# A nanobody against an integron cassette protein

An aspartate in a target loop sits among lysine, arginine, leucine and valine side chains of the starting nanobody. The target is an integron cassette protein from Gammaproteobacteria, and the site spans this acidic loop and neighboring strands. All structures and effects on binding here are computed, not measured.

Target sequence: MSHNHTFSEQDWPFDCPVETLVVTTKLVYDKSEPIVQVIHYEDGEWQFMCNTTDDPDDGIVVCMGCFFQKFPEVAQLADLPLGFDAYRDDINQPWDIEKLED

Starting binder: EVQLLESGGGEVQPGGSLRLSCAASGFTRRPLKMSWYRQAPGKQREWVSTILVAGGANYAESVKGRFTISRDNAKNTLYLQMSSLRAEDTAVYYCAASKIVRWGIDRFSAEAFDYWGQGTLVTVKP

This is the structural model for those sequences.
């Protein structure tokens, strides 16, 4: 995947820089498995996860710009606050947003 | 408040079978992963088996082929079907759950789970 993306300020929905590194799985990024959990940690880290693996070898780090270009639907969660996650049973369900466990 | 309550422990003869249950309550949504751990007297707590909400399961080598983990998502209940039990399976068995899958943590580590039950004792007679 090319690391070549350009976004105007109005086209970039996140508060983080375009070059921010985020975590996802190879199944999401390379195989387009549905994103069903998104985590915005207190330290600002983002994770965009499927629910079919917990294997660390399936984890990958990509830039947010490259990720958003490939999966523009994540803009729905651009306002997810620090320390919250969003979950859905499948792509056809609304996001269920909760504060991460204290 | 989230609570996990194990049941089904007891005494059993070698070669026998038991089914453990863990009733989960107080979750606002189904946990993404649930596990069984066990702790024998004088030993460290060890991972036994994990099941993901999508159904994928993993087992410790010591229990493969003898134990089957399953979950009933409608009842929010975790099960461990144990067969061909041996004396070394004697332990307190703990249920654990997490609402998220954290990347960067050993997935079999106790740190991967936020919620724990009180345990149920399984004794396999010598």

That aspartate is target Asp54. Numbering runs sequentially along each chain, without an antibody scheme. Mutations always belong to the binder, and each design is compared with the parent sequence, the best one so far.

## CDR1 and its neighbors along the target strands

Introducing p.Arg29Lys + p.Ile100Arg is predicted to lower binding. In CDR1, Arg29 forms salt bridges with target Asp85 and Glu98, whereas lysine only rests against target Tyr87, Asp89 and Asp96. In CDR3, Arg100 gives up isoleucine's packing on target Ile39 and Leu100 for salt bridges to target Asp85 and Asp102. New charge pairs may be poor payment for that hydrophobic contact.

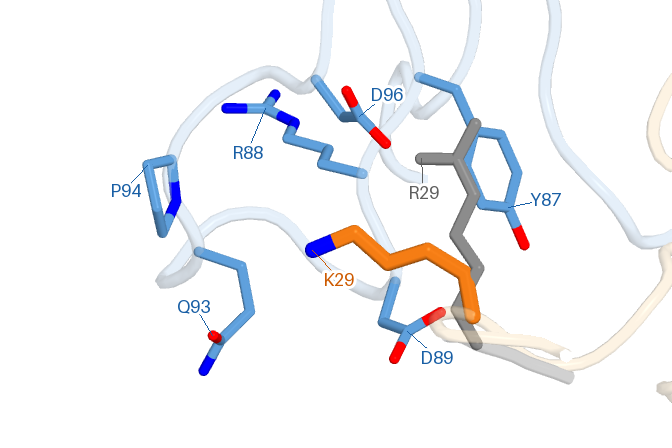
p.Arg29Lys near target Tyr87 and Asp96, with the old binder laid onto the new pose (old side chain gray, new orange, target blue). The close-ups each come from a single predicted structure, whose polar contacts are dashed; the text follows the consensus of the predictions, so the two can differ.

If p.Arg29Lys + p.Leu32Phe + p.Val101Tyr is engineered into this binder, the target is expected to find it a looser partner. Neither Lys29 nor Phe32 holds a steady contact, so arginine's salt bridges and leucine's packing on target Gln37 and Tyr87 disappear. Binder Tyr101 meets target Asn51 instead of Asp54. The aromatic rings may be too bulky for these positions.

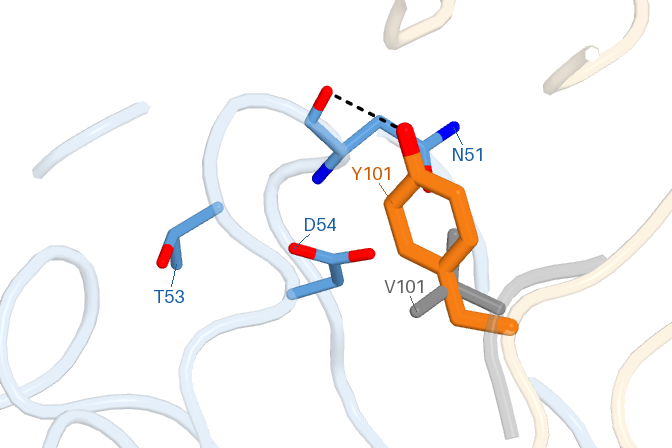
p.Val101Tyr with target Asn51, Thr53 and Asp54.

Compared with the parent sequence, the binder carrying p.Leu52Thr + p.Ile100Leu shows a loss of predicted affinity. In CDR2, Leu52 lies across target Thr52, Thr53 and Asp54, while threonine offers only a hydrogen bond to the target Asn51 backbone. Leucine at binder position 100 merely grazes the patch that isoleucine covers, suggesting that shape matters there as well as hydrophobicity.

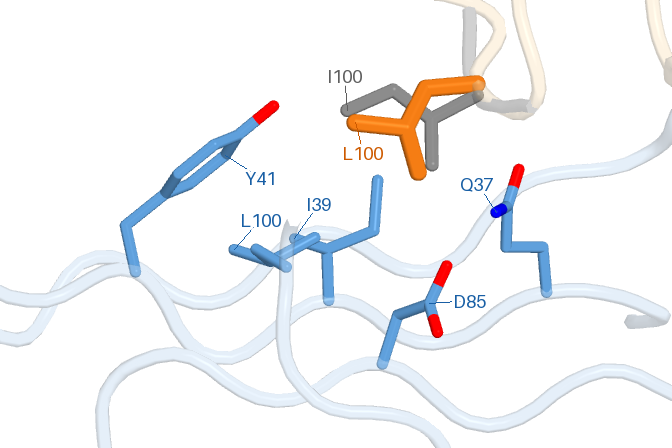
p.Ile100Leu with target Gln37, Ile39, Tyr41 and Leu100.

Following p.Thr28Lys + p.Arg29Val + p.Lys33Tyr, the target is predicted to be bound far worse. The original side chains all engage target carboxylates: Thr28 hydrogen-bonds to Glu98, Arg29 pairs with Asp85 and Glu98, and Lys33 pairs with Asp54. No reliable pose emerges, so the damage cannot be traced to any one of them.

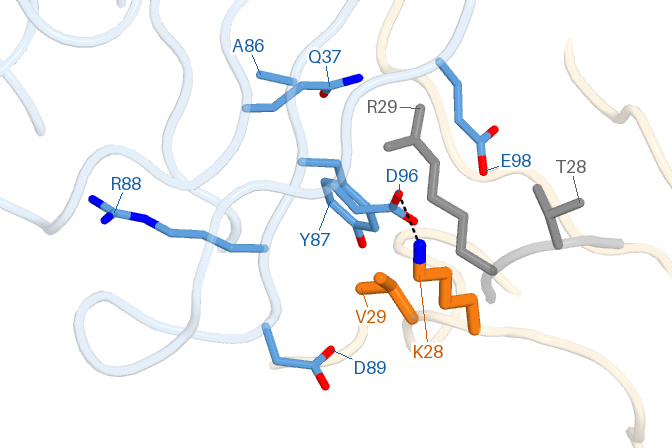
p.Thr28Lys + p.Arg29Val near target Tyr87, Asp96 and Glu98.

In the p.Arg30Asp + p.Leu32Met design, modelled recognition of the target is better. Binder position 30 loses its salt bridge to target Asp89 and finds no steady replacement. Met32 keeps leucine's contacts with target Gln37 and Tyr87 and also reaches Asn51, while binder Ile100 trades target Leu100 for Tyr41. Methionine's flexible, unbranched chain plausibly fits better, though neither mutation is tested alone. This design becomes the parent sequence.

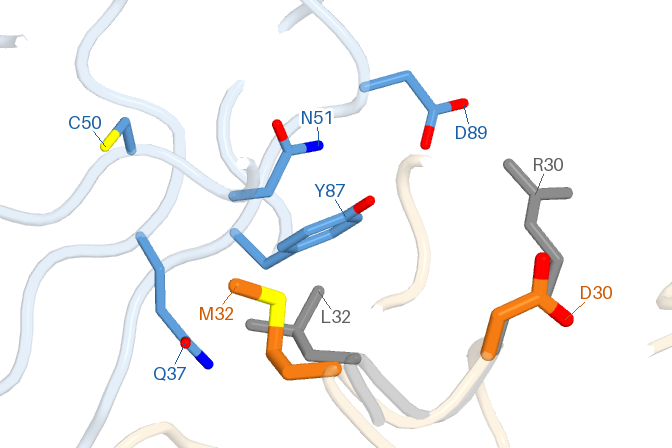
p.Arg30Asp + p.Leu32Met with target Gln37, Asn51, Tyr87 and Asp89.

## Around the target loop from Asn51 to Asp55

The entry for p.Met32Leu + p.Ala54Gly reads as strongly unfavorable for computed binding. Leu32 touches only target Asn51, dropping Gln37 and Tyr87. Binder Gly54 exchanges alanine's packing on target Asn51 and Thr52 for a hydrogen bond between its own backbone and that of Asn51. Thinner packing in both places may account for the loss.

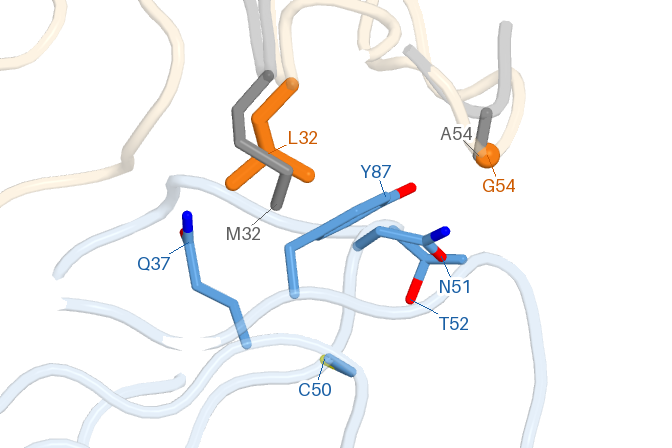
p.Met32Leu + p.Ala54Gly with target Gln37, Asn51, Thr52 and Tyr87.

Introducing p.Lys33Ser + p.Ala54Gly is predicted to lower binding sharply. Gly54 makes the same backbone bond, but Ser33 has no steady partner, whereas lysine both leans on target Asp54 and pairs with its charge. Serine is short and neutral, and the missing salt bridge is a likely cost.

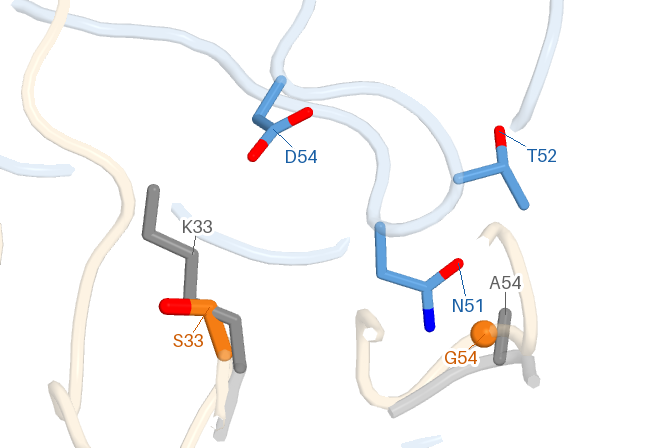
p.Lys33Ser + p.Ala54Gly with target Asn51, Thr52 and Asp54.

If p.Arg29Ser + p.Val101Leu + p.Arg107His is built in, the target is expected to find the binder a far looser partner. In the parent sequence, Arg29 pairs with target Asp85 and Glu98, Val101 sits against target Met49 and Asp54, and Arg107 bridges to target Asp54 and Asp55. Removing both positive charges may hurt on this acidic surface, but the new pose is too uncertain to tell.

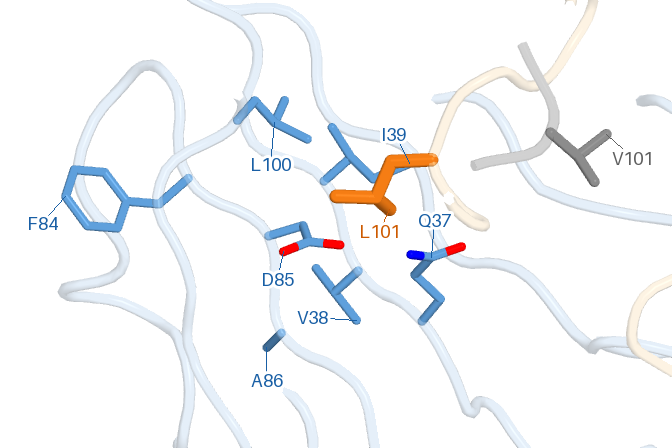
p.Val101Leu, laid onto the earlier design's pose, with target Gln37, Ile39 and Asp85.

Against the parent sequence, the binder carrying p.Thr50Gln + p.Leu52Ala + p.Lys99His shows a large loss of predicted affinity. Beforehand, Thr50 just brushes target Asp54, Leu52 covers the loop leading to it, and Lys99 bonds to target Gln37 through its backbone. Alanine probably cannot cover as much as leucine, though without a dependable pose the contacts cannot settle the cause.

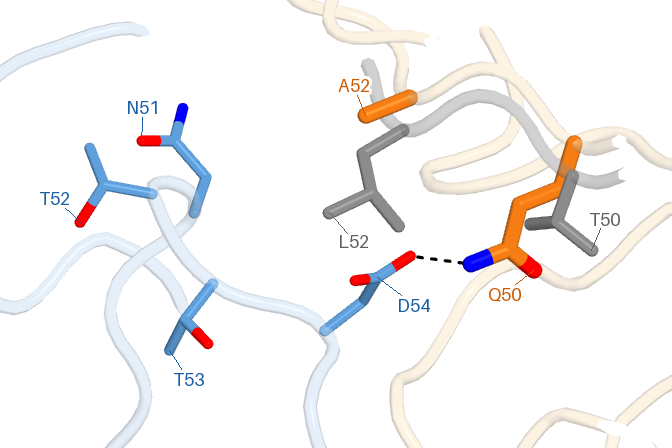
p.Thr50Gln + p.Leu52Ala with target Asn51, Thr52, Thr53 and Asp54.

Following p.Asp30Pro + p.Ala54Gly, the target is predicted to be bound better. Pro30 rests on target Tyr87, where aspartate has no lasting contact, and Gly54 again bonds to the target Asn51 backbone. Binder Arg29 adds a salt bridge and a hydrogen bond to target Asp96. Proline restricts the backbone and may steady CDR1. Since Gly54 also appears in two much poorer designs, the accompanying mutation seems to decide the result. Both mutations are carried forward.

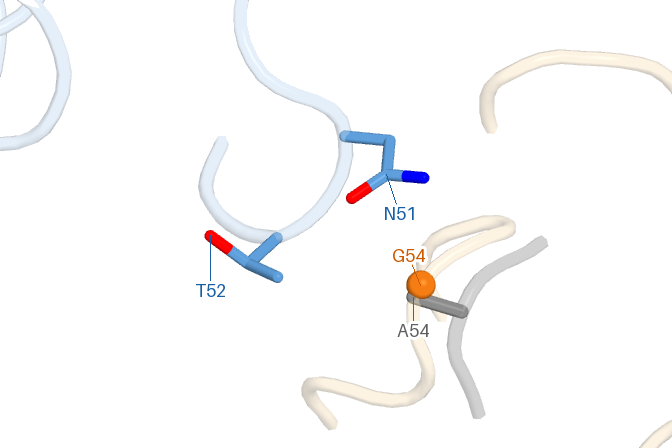
p.Ala54Gly with target Asn51 and Thr52.

## The Met49 and Tyr87 surfaces of the target

In the p.Lys33Ile + p.Trp103Leu design, modelled recognition is poorer. Ile33 still touches target Asp54 but cannot form a salt bridge. Binder Trp103 spreads over target Val23, Thr25, Gln47, Met49, Asp54, Asp55, Pro56 and Gly59, of which leucine retains only Met49 and Asp54. Hydrophobic character alone appears insufficient to replace a charge and a broad ring together.

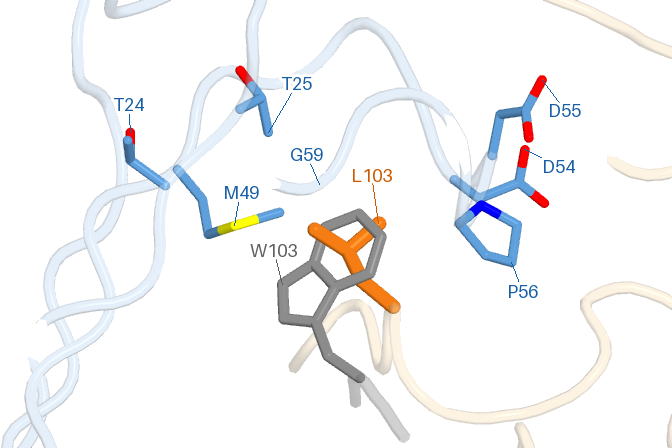
p.Trp103Leu with target Thr25, Met49, Asp54 and Pro56.

The entry for p.Arg29Lys + p.Gly54Asn is strongly unfavorable for predicted binding. Lys29 keeps the salt bridges to target Asp85 and Glu98 but lets go of Asp96. Binder Asn54 replaces the backbone bond to target Asn51 with a bond to the Cys50 backbone and packing on Thr52, and neighboring binder Val53 loses Asn51 too. The added side chain may disturb how CDR2 meets the loop.

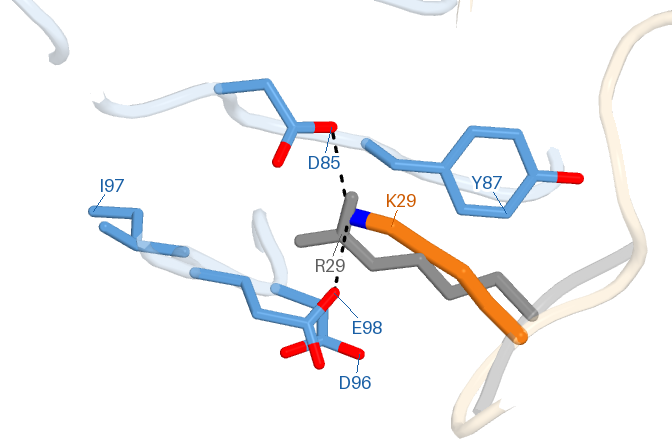
p.Arg29Lys with target Asp85, Tyr87, Asp96 and Glu98.

Introducing p.Arg29His + p.Val53Gln + p.Asp114Arg is predicted to raise binding. His29 lies against target Tyr87 and Asp96 with none of arginine's salt bridges, so those are dispensable in this setting. Where valine only touches target Asn51, Gln53 packs against both Asn51 and Tyr87 and hydrogen-bonds to each. Arg114 gains a contact with target Asp102, and the charge reversal may suit the acidic surroundings. No mutation can be credited alone, and all three enter the parent sequence.

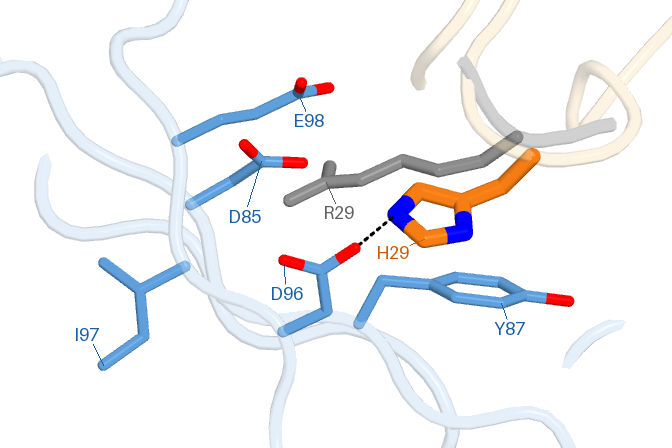
p.Arg29His with target Asp85, Tyr87, Asp96 and Glu98.

If p.His29Lys + p.Val101Trp is engineered in, the target is expected to find the binder a much looser partner. Lys29 restores salt bridges to target Asp85 and Glu98, and Trp101 adds target Thr53 and Asp55 to valine's contacts. However, binder Trp103 shifts from target Thr25, Met49 and Asp54 toward Val61. The new ring may crowd the existing one, outweighing the local gains.

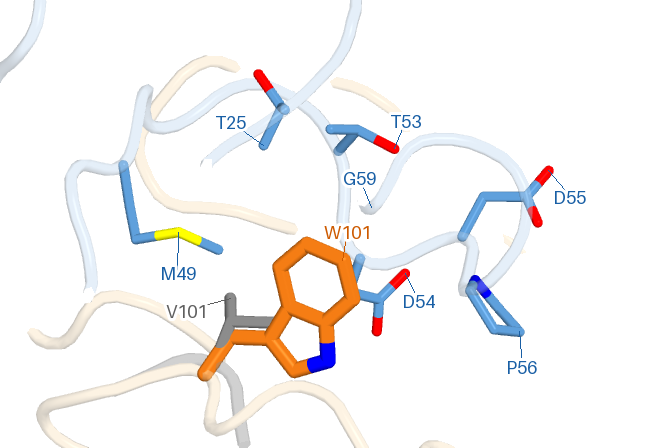
p.Val101Trp with target Met49, Thr53, Asp54 and Asp55.

Relative to the parent sequence, the binder carrying p.Met32Arg + p.Trp103Leu shows a steep loss of computed affinity. Leu103 again reaches only target Met49 and Asp54. Arg32 keeps target Gln37 but swaps Val36 and Asn51 for Tyr87, while binder Gln53 loses its bond to Asn51 and its packing on Tyr87. New salt bridges from binder Arg102 to target Asp43 and Glu45 evidently do not compensate.

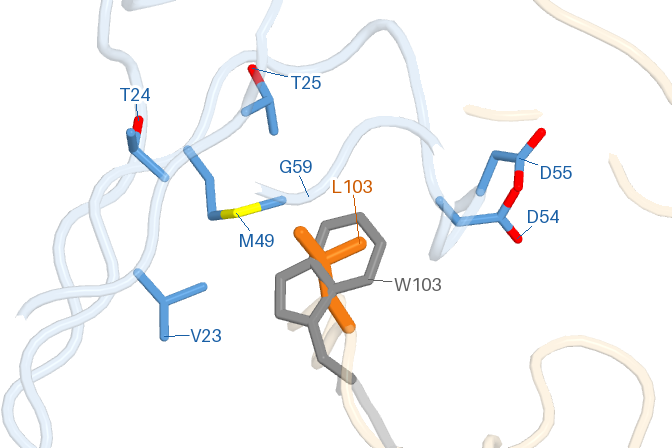
p.Trp103Leu with target Val23, Thr25, Met49 and Asp54.

Following p.Lys33Arg + p.Trp103Arg + p.Arg114Tyr, the target is predicted to be bound far worse. The mutations replace the lysine paired with target Asp54, the broad tryptophan ring and the arginine beside target Asp102. A charged chain seems a poor match for target Val23, Met49 and Pro56, but there is no trustworthy pose to confirm this.

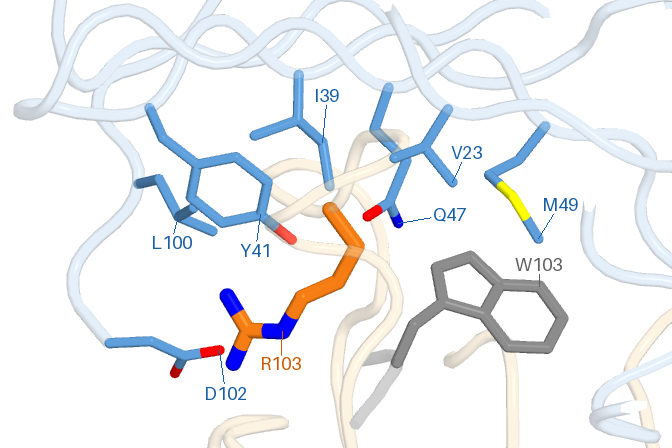
p.Trp103Arg, laid onto the earlier design's pose, with target Val23, Tyr41, Gln47 and Met49.

## The whole interface

The best design overall is the one made by p.Arg29His + p.Val53Gln + p.Asp114Arg, which also inherits Pro30, Met32 and Gly54. Its predicted binding is far better than that of the starting binder, and its interface is modelled with confidence.

Final binder: EVQLLESGGGEVQPGGSLRLSCAASGFTHPPMKMSWYRQAPGKQREWVSTILQGGGANYAESVKGRFTISRDNAKNTLYLQMSSLRAEDTAVYYCAASKIVRWGIDRFSAEAFRYWGQGTLVTVKP

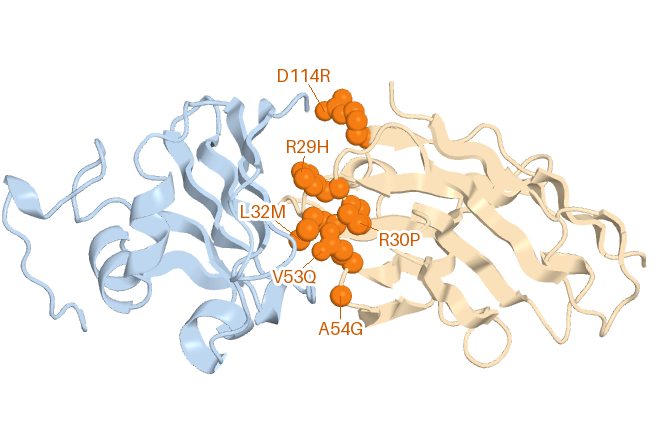
The final complex, with the target pale blue, the binder pale orange and side chains that differ from the start as orange spheres.

The predictions favor a binder that surrounds target Asp54 with positive charge from Lys33 and Arg107 and aliphatic packing from Leu52 and Val101. In CDR3, they favor a broad aromatic ring at position 103 over target Val23, Met49 and Pro56, and isoleucine at position 100 against target Ile39, Tyr41 and Leu100. Around target Asn51, the preferred combination is a flexible Met32, a hydrogen-bonding Gln53 and a small Gly54, accompanied elsewhere by His29, Pro30 and Arg114.

The predictions disfavor designs that remove Lys33 or Trp103, shrink Leu52, enlarge Val101, or put phenylalanine or arginine at binder position 32. Lysine at binder position 29 appears only in poorer designs, even when it forms salt bridges. Because the mutations always come in groups, each preference is an inference, but together they suggest that extra charge pairs on this acidic target do not make up for disturbed packing.